# Nanobody design against the exposed strand and neighboring helix of RraB

The target was Regulator of ribonuclease activity B (RraB), or possibly one domain of it. The site combined a helical surface, an acid-rich patch of β-sheet and an adjoining loop bearing tyrosines. The binder was a 119-residue nanobody. All structures and binding effects described here came from computation, with no experimental measurement.

Target sequence: MKDQILLAQQDTQTIIEELLDDGSDPHALYLIEHHISSENFDNLEKVAVEAYKLGYEATDPDEDVDDAGNVVIGFDIVSEVPLDAELINAQIAQIITLTEQFGVNYDGWGTYYEDGSDELYDENQETETIH

Starting nanobody: QVQLVESGGGLVQAGGTLKLSCAASGSISGFFYMAWYRQAPGKQRELVASITRGGRTNYADSVKGRFTISKDNAENTLYLRMNSLKPEDTAVYYCKAKRYGIGSGRDYWGQGTQVTVSS

Structure prediction before any mutation:
Amino acid sequence: MKDQILLAQQDTQTIIEELLDDGSDPHALYLIEHHISSENFDNLEKVAVEAYKLGYEATDPDEDVDDAGNVVIGFDIVSEVPLDAELINAQIAQIITLTEQFGVNYDGWGTYYEDGSDELYDENQETETIH
Amino acid sequence: QVQLVESGGGLVQAGGTLKLSCAASGSISGFFYMAWYRQAPGKQRELVASITRGGRTNYADSVKGRFTISKDNAENTLYLRMNSLKPEDTAVYYCKAKRYGIGSGRDYWGQGTQVTVSS
Repeated sequence: MKDQILLAQQDTQTIIEELLDDGSDPHALYLIEHHISSENFDNLEKVAVEAYKLGYEATDPDEDVDDAGNVVIGFDIVSEVPLDAELINAQIAQIITLTEQFGVNYDGWGTYYEDGSDELYDENQETETIH
Repeated sequence: QVQLVESGGGLVQAGGTLKLSCAASGSISGFFYMAWYRQAPGKQRELVASITRGGRTNYADSVKGRFTISKDNAENTLYLRMNSLKPEDTAVYYCKAKRYGIGSGRDYWGQGTQVTVSS
């Protein structure tokens, strides 16, 4: 578990740099989507319930194919946050801890370029609480 | 979640032209890049062409000069124009969109469209 978390966290700063190098808005809110999957839907729902208590949302489940070609169910655990490596890394640790507890796969996370429509982020420090 | 749907495949004679489309259910402007892959029977899936968010393109050597990738952000559609088709181009063609991030969870794939080039 600890090694999996550290491996997943090591690239966050590089990804932020990729976004900024491409001209993405450093002040926007970013939709961070952690993808989880399993052959066992009940275990996925348990992860989603615990993530919801922590302030996340979950997308509708869909069919997915794992690295071995098996059909699995997957969905994203989602939040909208500032582009902050410490915050994203805390989410990675939280979500991987849940996936390990319930025996489901952590498939990674993704986000999107933001074009400068940054009116959603306010410098007055009332940051959205994810927890 | 973005869904990708390919179209425009079919049967064509060698030397012919096809234009593939990949329609997205949502905005494509936020992806790190998009690409076309293909898989012939008994072979591994291979990159054909890619286009970054900023418009920079790359092509496999086997298609360079014959194929053109493009996208239209307003239509949320990725294209592949294929000229001078050869029997070796016969494959299922897949659309891919890659988010910024890590792991397989950053990728979206279409279901594929069949291209068959007869001699």

Numbering runs sequentially along each chain and follows no antibody scheme. At the start, the binder's CDR3 formed backbone hydrogen bonds along the target strand from D107 to T111. Binder Y100 reached the target helix at E18, L19 and D22, while binder R99 formed salt bridges with target E33 and D76. CDR1 and CDR2 met the loop at target Y112 and Y113. Each trial was compared with the baseline, the best design up to that point.

## The tyrosine loop and the acidic patch

Trial 1 combined G30L in CDR1 with R53S in CDR2, and predicted affinity fell. Binder G30 had shared a backbone hydrogen bond with target Y113, while R53 had rested against that ring and bonded to the backbone of target D22. In the new, different pose, L30 had no lasting contact and S53 bonded to target E18. Losing either hold on the loop could have been responsible.

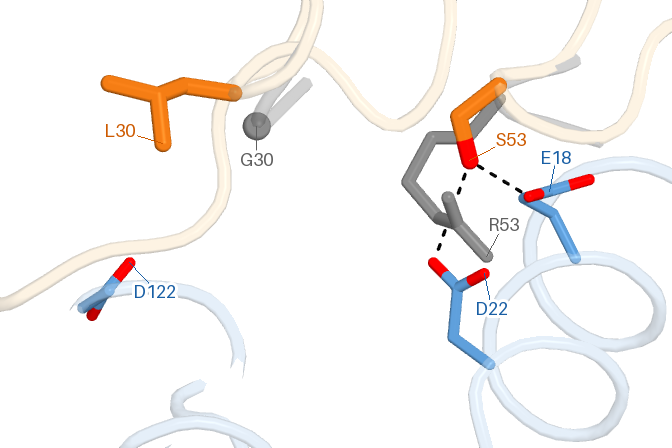
R53S and G30L near target E18, D22 and D122, with the old binder laid onto the new pose (old side chains gray, new ones orange, target residues blue). In every panel, a dashed line is a polar contact in that particular model; some don't hold up in repeat predictions, and the text doesn't count them.

With S29D and R99K in trial 2, predicted affinity rose, and both entered the baseline. Binder position 29 only grazed target Y113 before and after. K99 kept the salt bridge to target E33 and the packing against G110 and Y112, but lacked the bridge to D76. Lysine preserved a positive charge suited to this acidic patch, though the contacts did not explain the gain.

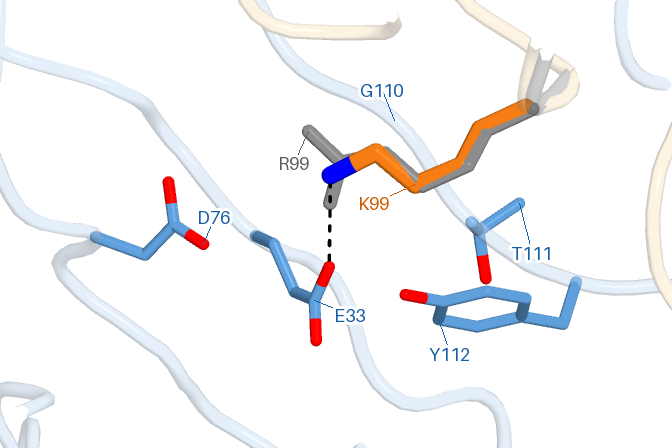
R99K with target E33, D76, G110, T111 and Y112.

## CDR3 between helix and strand

Trial 3 introduced R53L and G101F, and predicted affinity decreased sharply, with no reliable binding pose. Binder R53 had lain against target Y113, and G101 had sat close to target I15, W109 and G110. A phenyl ring may not have fitted where glycine lay between helix and strand, although the lost arginine could also have mattered.

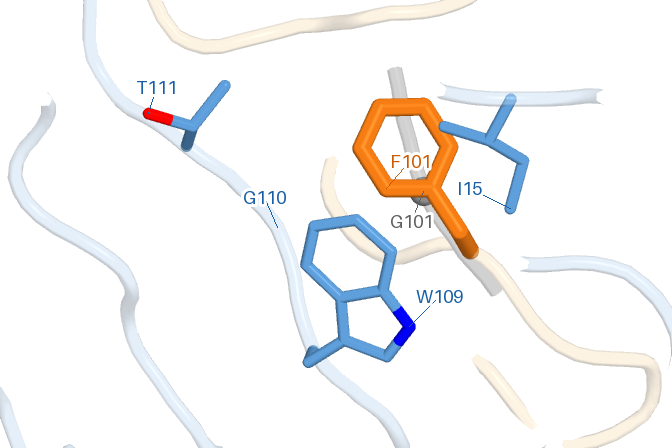
G101F with target I15, W109, G110 and T111.

D29L and Y100F made trial 4 far inferior by the score, and the complex could not be modelled with confidence. Binder D29 had been peripheral, whereas Y100 had touched target E18, L19, D22 and T111 through Y113. Phenylalanine lacks the hydroxyl that presumably made its hydrogen bond to D22, so Y100F was the likelier cause.

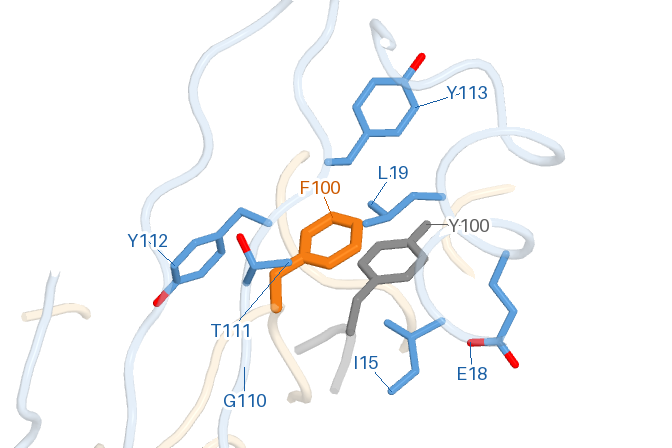
Y100F laid onto the earlier design's pose, with target I15, E18, L19 and G110 through Y113.

In trial 5, K99R and G105V brought a steep fall in predicted affinity and left the pose uncertain. Arginine at binder position 99 had already bridged target E33 and D76 in the starting design, so suspicion fell on G105V. The glycine had bonded backbone to backbone with target D107, and a branched valine may have disfavored the necessary loop shape.

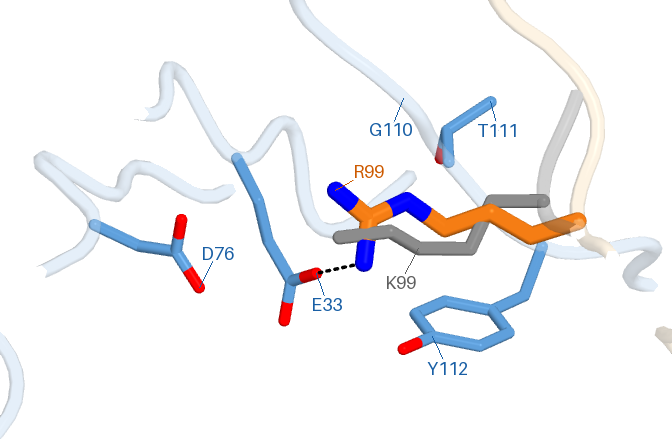
K99R with target E33, D76, G110, T111 and Y112.

Trial 6 paired Y100F with S104Y, and predicted affinity fell heavily, again without a dependable pose. Binder S104 had made a backbone hydrogen bond to target D107, which a bulky ring might have disturbed. This second loss involving Y100F strengthened the case for the tyrosine's bond to target D22, without isolating it.

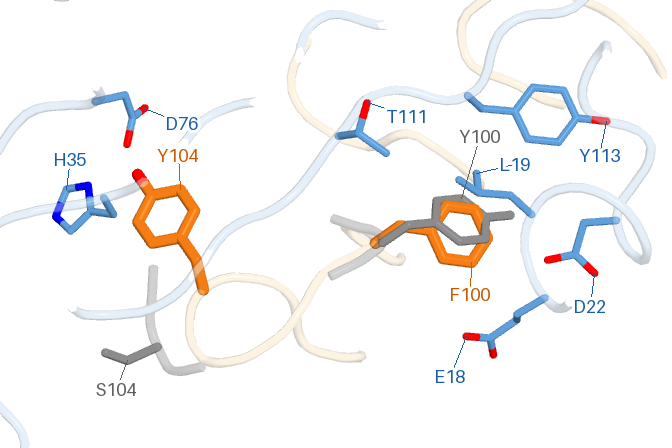
Y100F and S104Y with target E18, L19, D22, H35, D76, T111 and Y113.

## CDR1 and the ends of the target strand

F31Y and R53S, in trial 7, produced a large decrease in predicted affinity. Binder Y31 still leaned on target Y112, and S53 on Y113, as their predecessors had. The losses appeared in CDR3, where K99 left target G110, Y100 stopped packing against D22, and G105 lost its bond to D107. Changes at the loop seemed to have unsettled the fit along the strand.

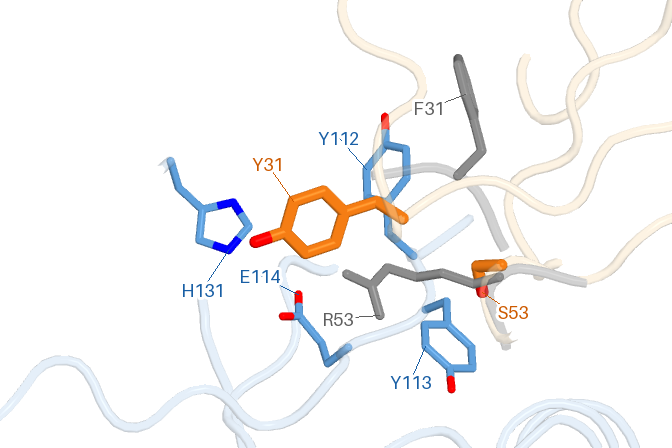
F31Y and R53S near target Y112, Y113, E114 and H131, with the old binder laid onto the new pose.

Trial 8 tested D29Y with G30D and was inferior by the score. Binder Y29 made fuller contact with target Y113, while D30 kept the backbone bond to Y113 and added packing against both loop tyrosines. The extra contact therefore did not account for the result. Placing a carboxylate closer to an already acidic target may have carried a cost.

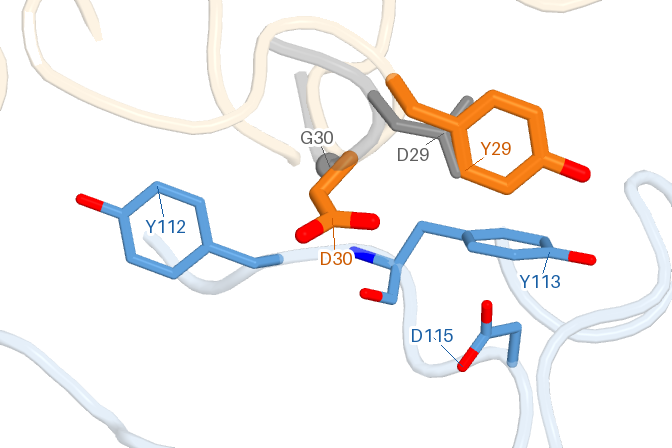
G30D and D29Y with target Y112, Y113 and D115.

Predicted affinity decreased greatly with F31N and S104G in trial 9. Binder N31 gave up the aromatic contact with target Y112, and G104 lost the backbone bond to D107. The pose shifted: binder Y33 and T52 met target Y113 in place of G30 and R53, binder K98 paired with target E18, and G105 also released D107. The new contacts apparently could not compensate for loosening both ends of the site.

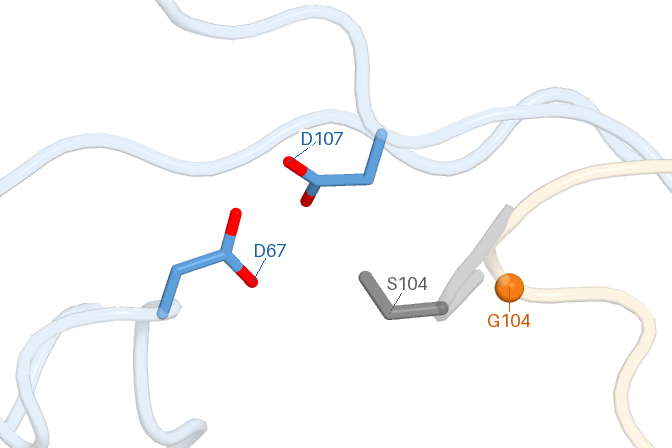
S104G with target D67 and D107.

Trial 10, G101E with Y108S, was much inferior by the score and yielded no trustworthy pose. Serine shortened binder Y108, which had hydrogen-bonded to target Y112. Glutamate put bulk and charge where binder G101 had skirted target I15, W109 and G110. As in trial 3, crowding at position 101 was a plausible explanation.

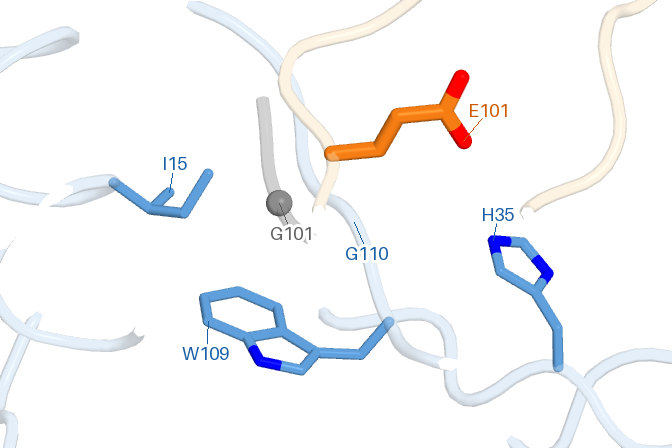
G101E with target I15, H35, W109 and G110.

## The tip and return of CDR3

In trial 11, I102V and R106I increased predicted affinity and were carried forward. Binder V102 kept its backbone bond to target W109, while its packing moved from A8, G108 and W109 to D11 and I15 on the helix. I106 settled against target W109, which the arginine had only brushed, and binder K99 gained a salt bridge to target D76. A better nonpolar fit around the strand was plausible, but the credit could not be divided.

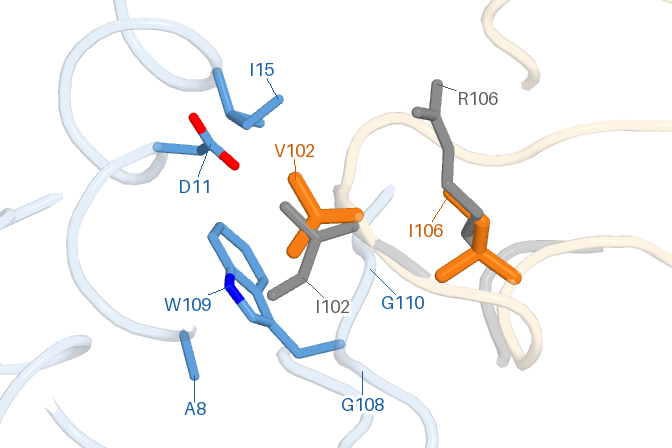
I102V and R106I with target A8, D11, I15, G108, W109 and G110.

Trial 12 made Y33S and Y108M, and predicted affinity rose, so both joined the baseline. Binder position 33 had no persistent target contact in either form. M108 lost the tyrosine's hydrogen bond to target Y112, and binder I106 eased away from target W109. These contacts offered no reason for the improvement, but they suggested that the bond from position 108 was dispensable.

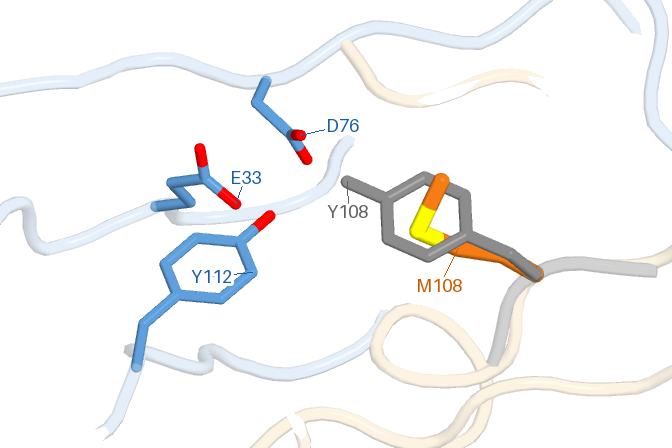
Y108M with target E33, D76 and Y112.

V102N and G103L left trial 13 far inferior by the score. Binder N102 kept the valine's contacts and added hydrogen bonds to target D11 and the backbones of A8 and W109. L103 pressed against target H35, D107 and G108, where glycine had made little contact. Binder I106 reached target D64, but G105 lost its bond to D107. The cost of burying an amide, or of crowding the turn, may have outweighed the additions.

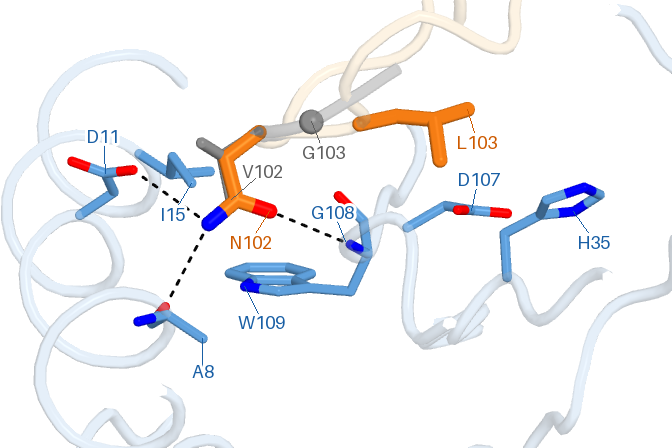
V102N and G103L with target A8, D11, I15, H35, D107, G108 and W109.

## The acidic patch and the CDR2 contact

When trial 14 brought in G30N and K99F, predicted affinity fell a long way. Binder N30 lost the backbone bond to target Y113. F99 still touched target Y112 but gave up G110 and the salt bridges to E33 and D76. Binder F31 and Y100 also lost packing, while F32 gained contact with target E18 and V102 with W109. Leaving the acidic patch without its positive partner probably contributed.

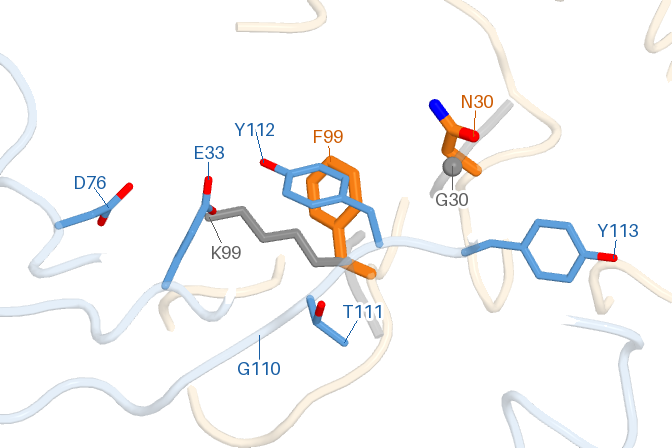
K99F and G30N with target E33, D76 and G110 through Y113.

Trial 15 combined R53Y and I106E, and predicted affinity decreased substantially. Binder Y53 preserved the contact with target Y113, while E106 lost even the isoleucine's light contact with W109 and G110. Binder V102 gained W109, but K99 lost target D76 and G110, and Y100 lost Y112. Both substitutions made the binder more negative, which likely suited this acidic target poorly.

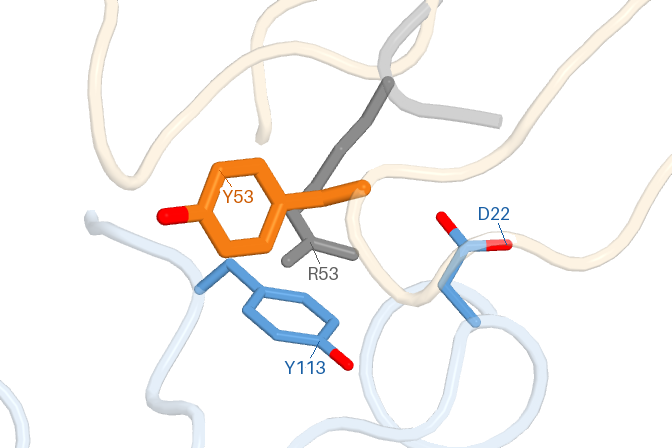
R53Y with target D22 and Y113.

With R53M and G101I, trial 16 was inferior by the score by a wide margin, and no pose was convincing. Methionine removed the charge from the binder side chain beside target Y113. Isoleucine added a branched group next to target I15, W109 and G110. The outcome again fitted a lack of room at binder position 101, though R53M could have shared the blame.

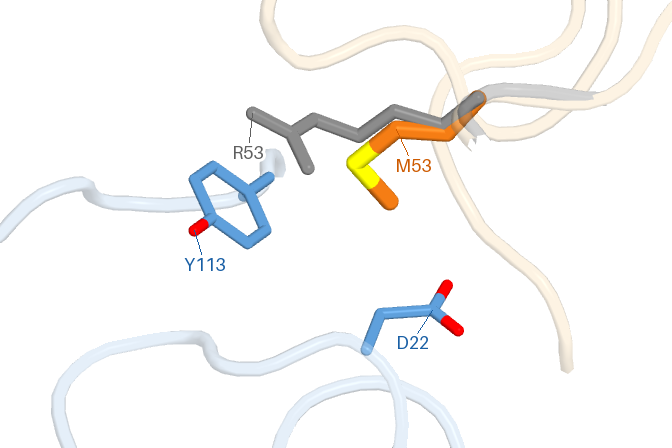
R53M laid onto the earlier design's pose, with target D22 and Y113.

## CDR1 against the loop tyrosines

Trial 17 introduced G30V and M108P, and the pair was superior by the score, becoming the baseline. Binder V30 retained the backbone bond to target Y113 and added nonpolar contact with Y112. P108, like the methionine, made no regular contact, though it may have stiffened the base of CDR3. Binder F32 met target E18 and I106 met target G108, while G105 lost its bond to D107. Either substitution could have driven the gain.

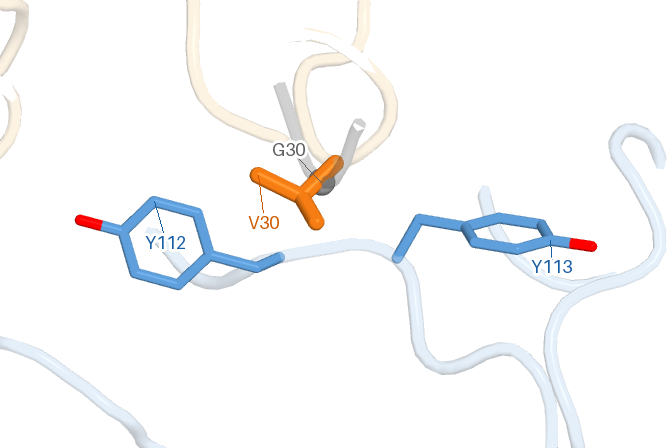
G30V with target Y112 and Y113.

V30I and G103A followed in trial 18, and predicted affinity fell. Binder I30 made the same contacts as valine with target Y112 and Y113. A103 packed against target G108, but binder I106 lost that residue and K99 lost target G110. Even a methyl group at position 103 may have nudged CDR3 out of place, although the larger residue at 30 could not be excluded.

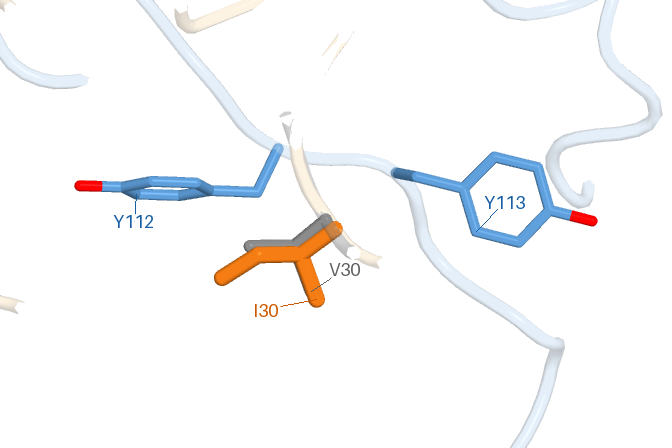
V30I with target Y112 and Y113.

## The interface as a whole

The best design came from trial 17. It carried S29D, G30V, Y33S, R99K, I102V, R106I and Y108P, had a confidently modelled interface, and was far superior to the start by the score.

Final nanobody: QVQLVESGGGLVQAGGTLKLSCAASGSIDVFFSMAWYRQAPGKQRELVASITRGGRTNYADSVKGRFTISKDNAENTLYLRMNSLKPEDTAVYYCKAKKYGVGSGIDPWGQGTQVTVSS

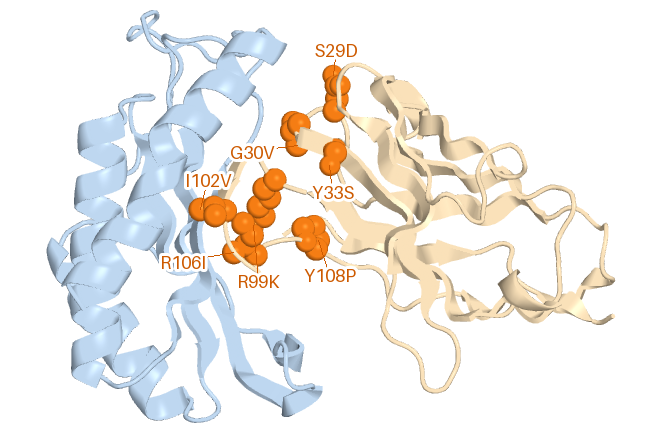
The final complex, with the target pale blue, the binder pale orange and the side chains that differ from the start as orange spheres.

Because substitutions came in pairs, the preferences at single positions remained inferences. The predictions favored a CDR3 held to the target strand by backbone bonds from binder Y100 to T111 and from V102 to W109. Binder position 99 suited a positive side chain facing target E33 and D76, and position 100 a tyrosine bonded to target D22. Aliphatic residues suited binder position 102, against target D11, I15 and W109, and position 106, against H35, D107 and G108.

Around the target's loop, the predictions favored a compact valine at binder position 30 and phenylalanine at 31 against Y112, with arginine at 53 against Y113. Binder F32 added contact with target E18 on the helix.

They disfavored designs that enlarged binder glycines 101, 103 or 105, replaced R53 or S104, removed the hydroxyl of Y100, or placed acids at 30, 101 or 106. Extra contacts alone did not ensure higher predicted affinity, and the favored designs kept CDR3 slim where it passed the target's helix and strand.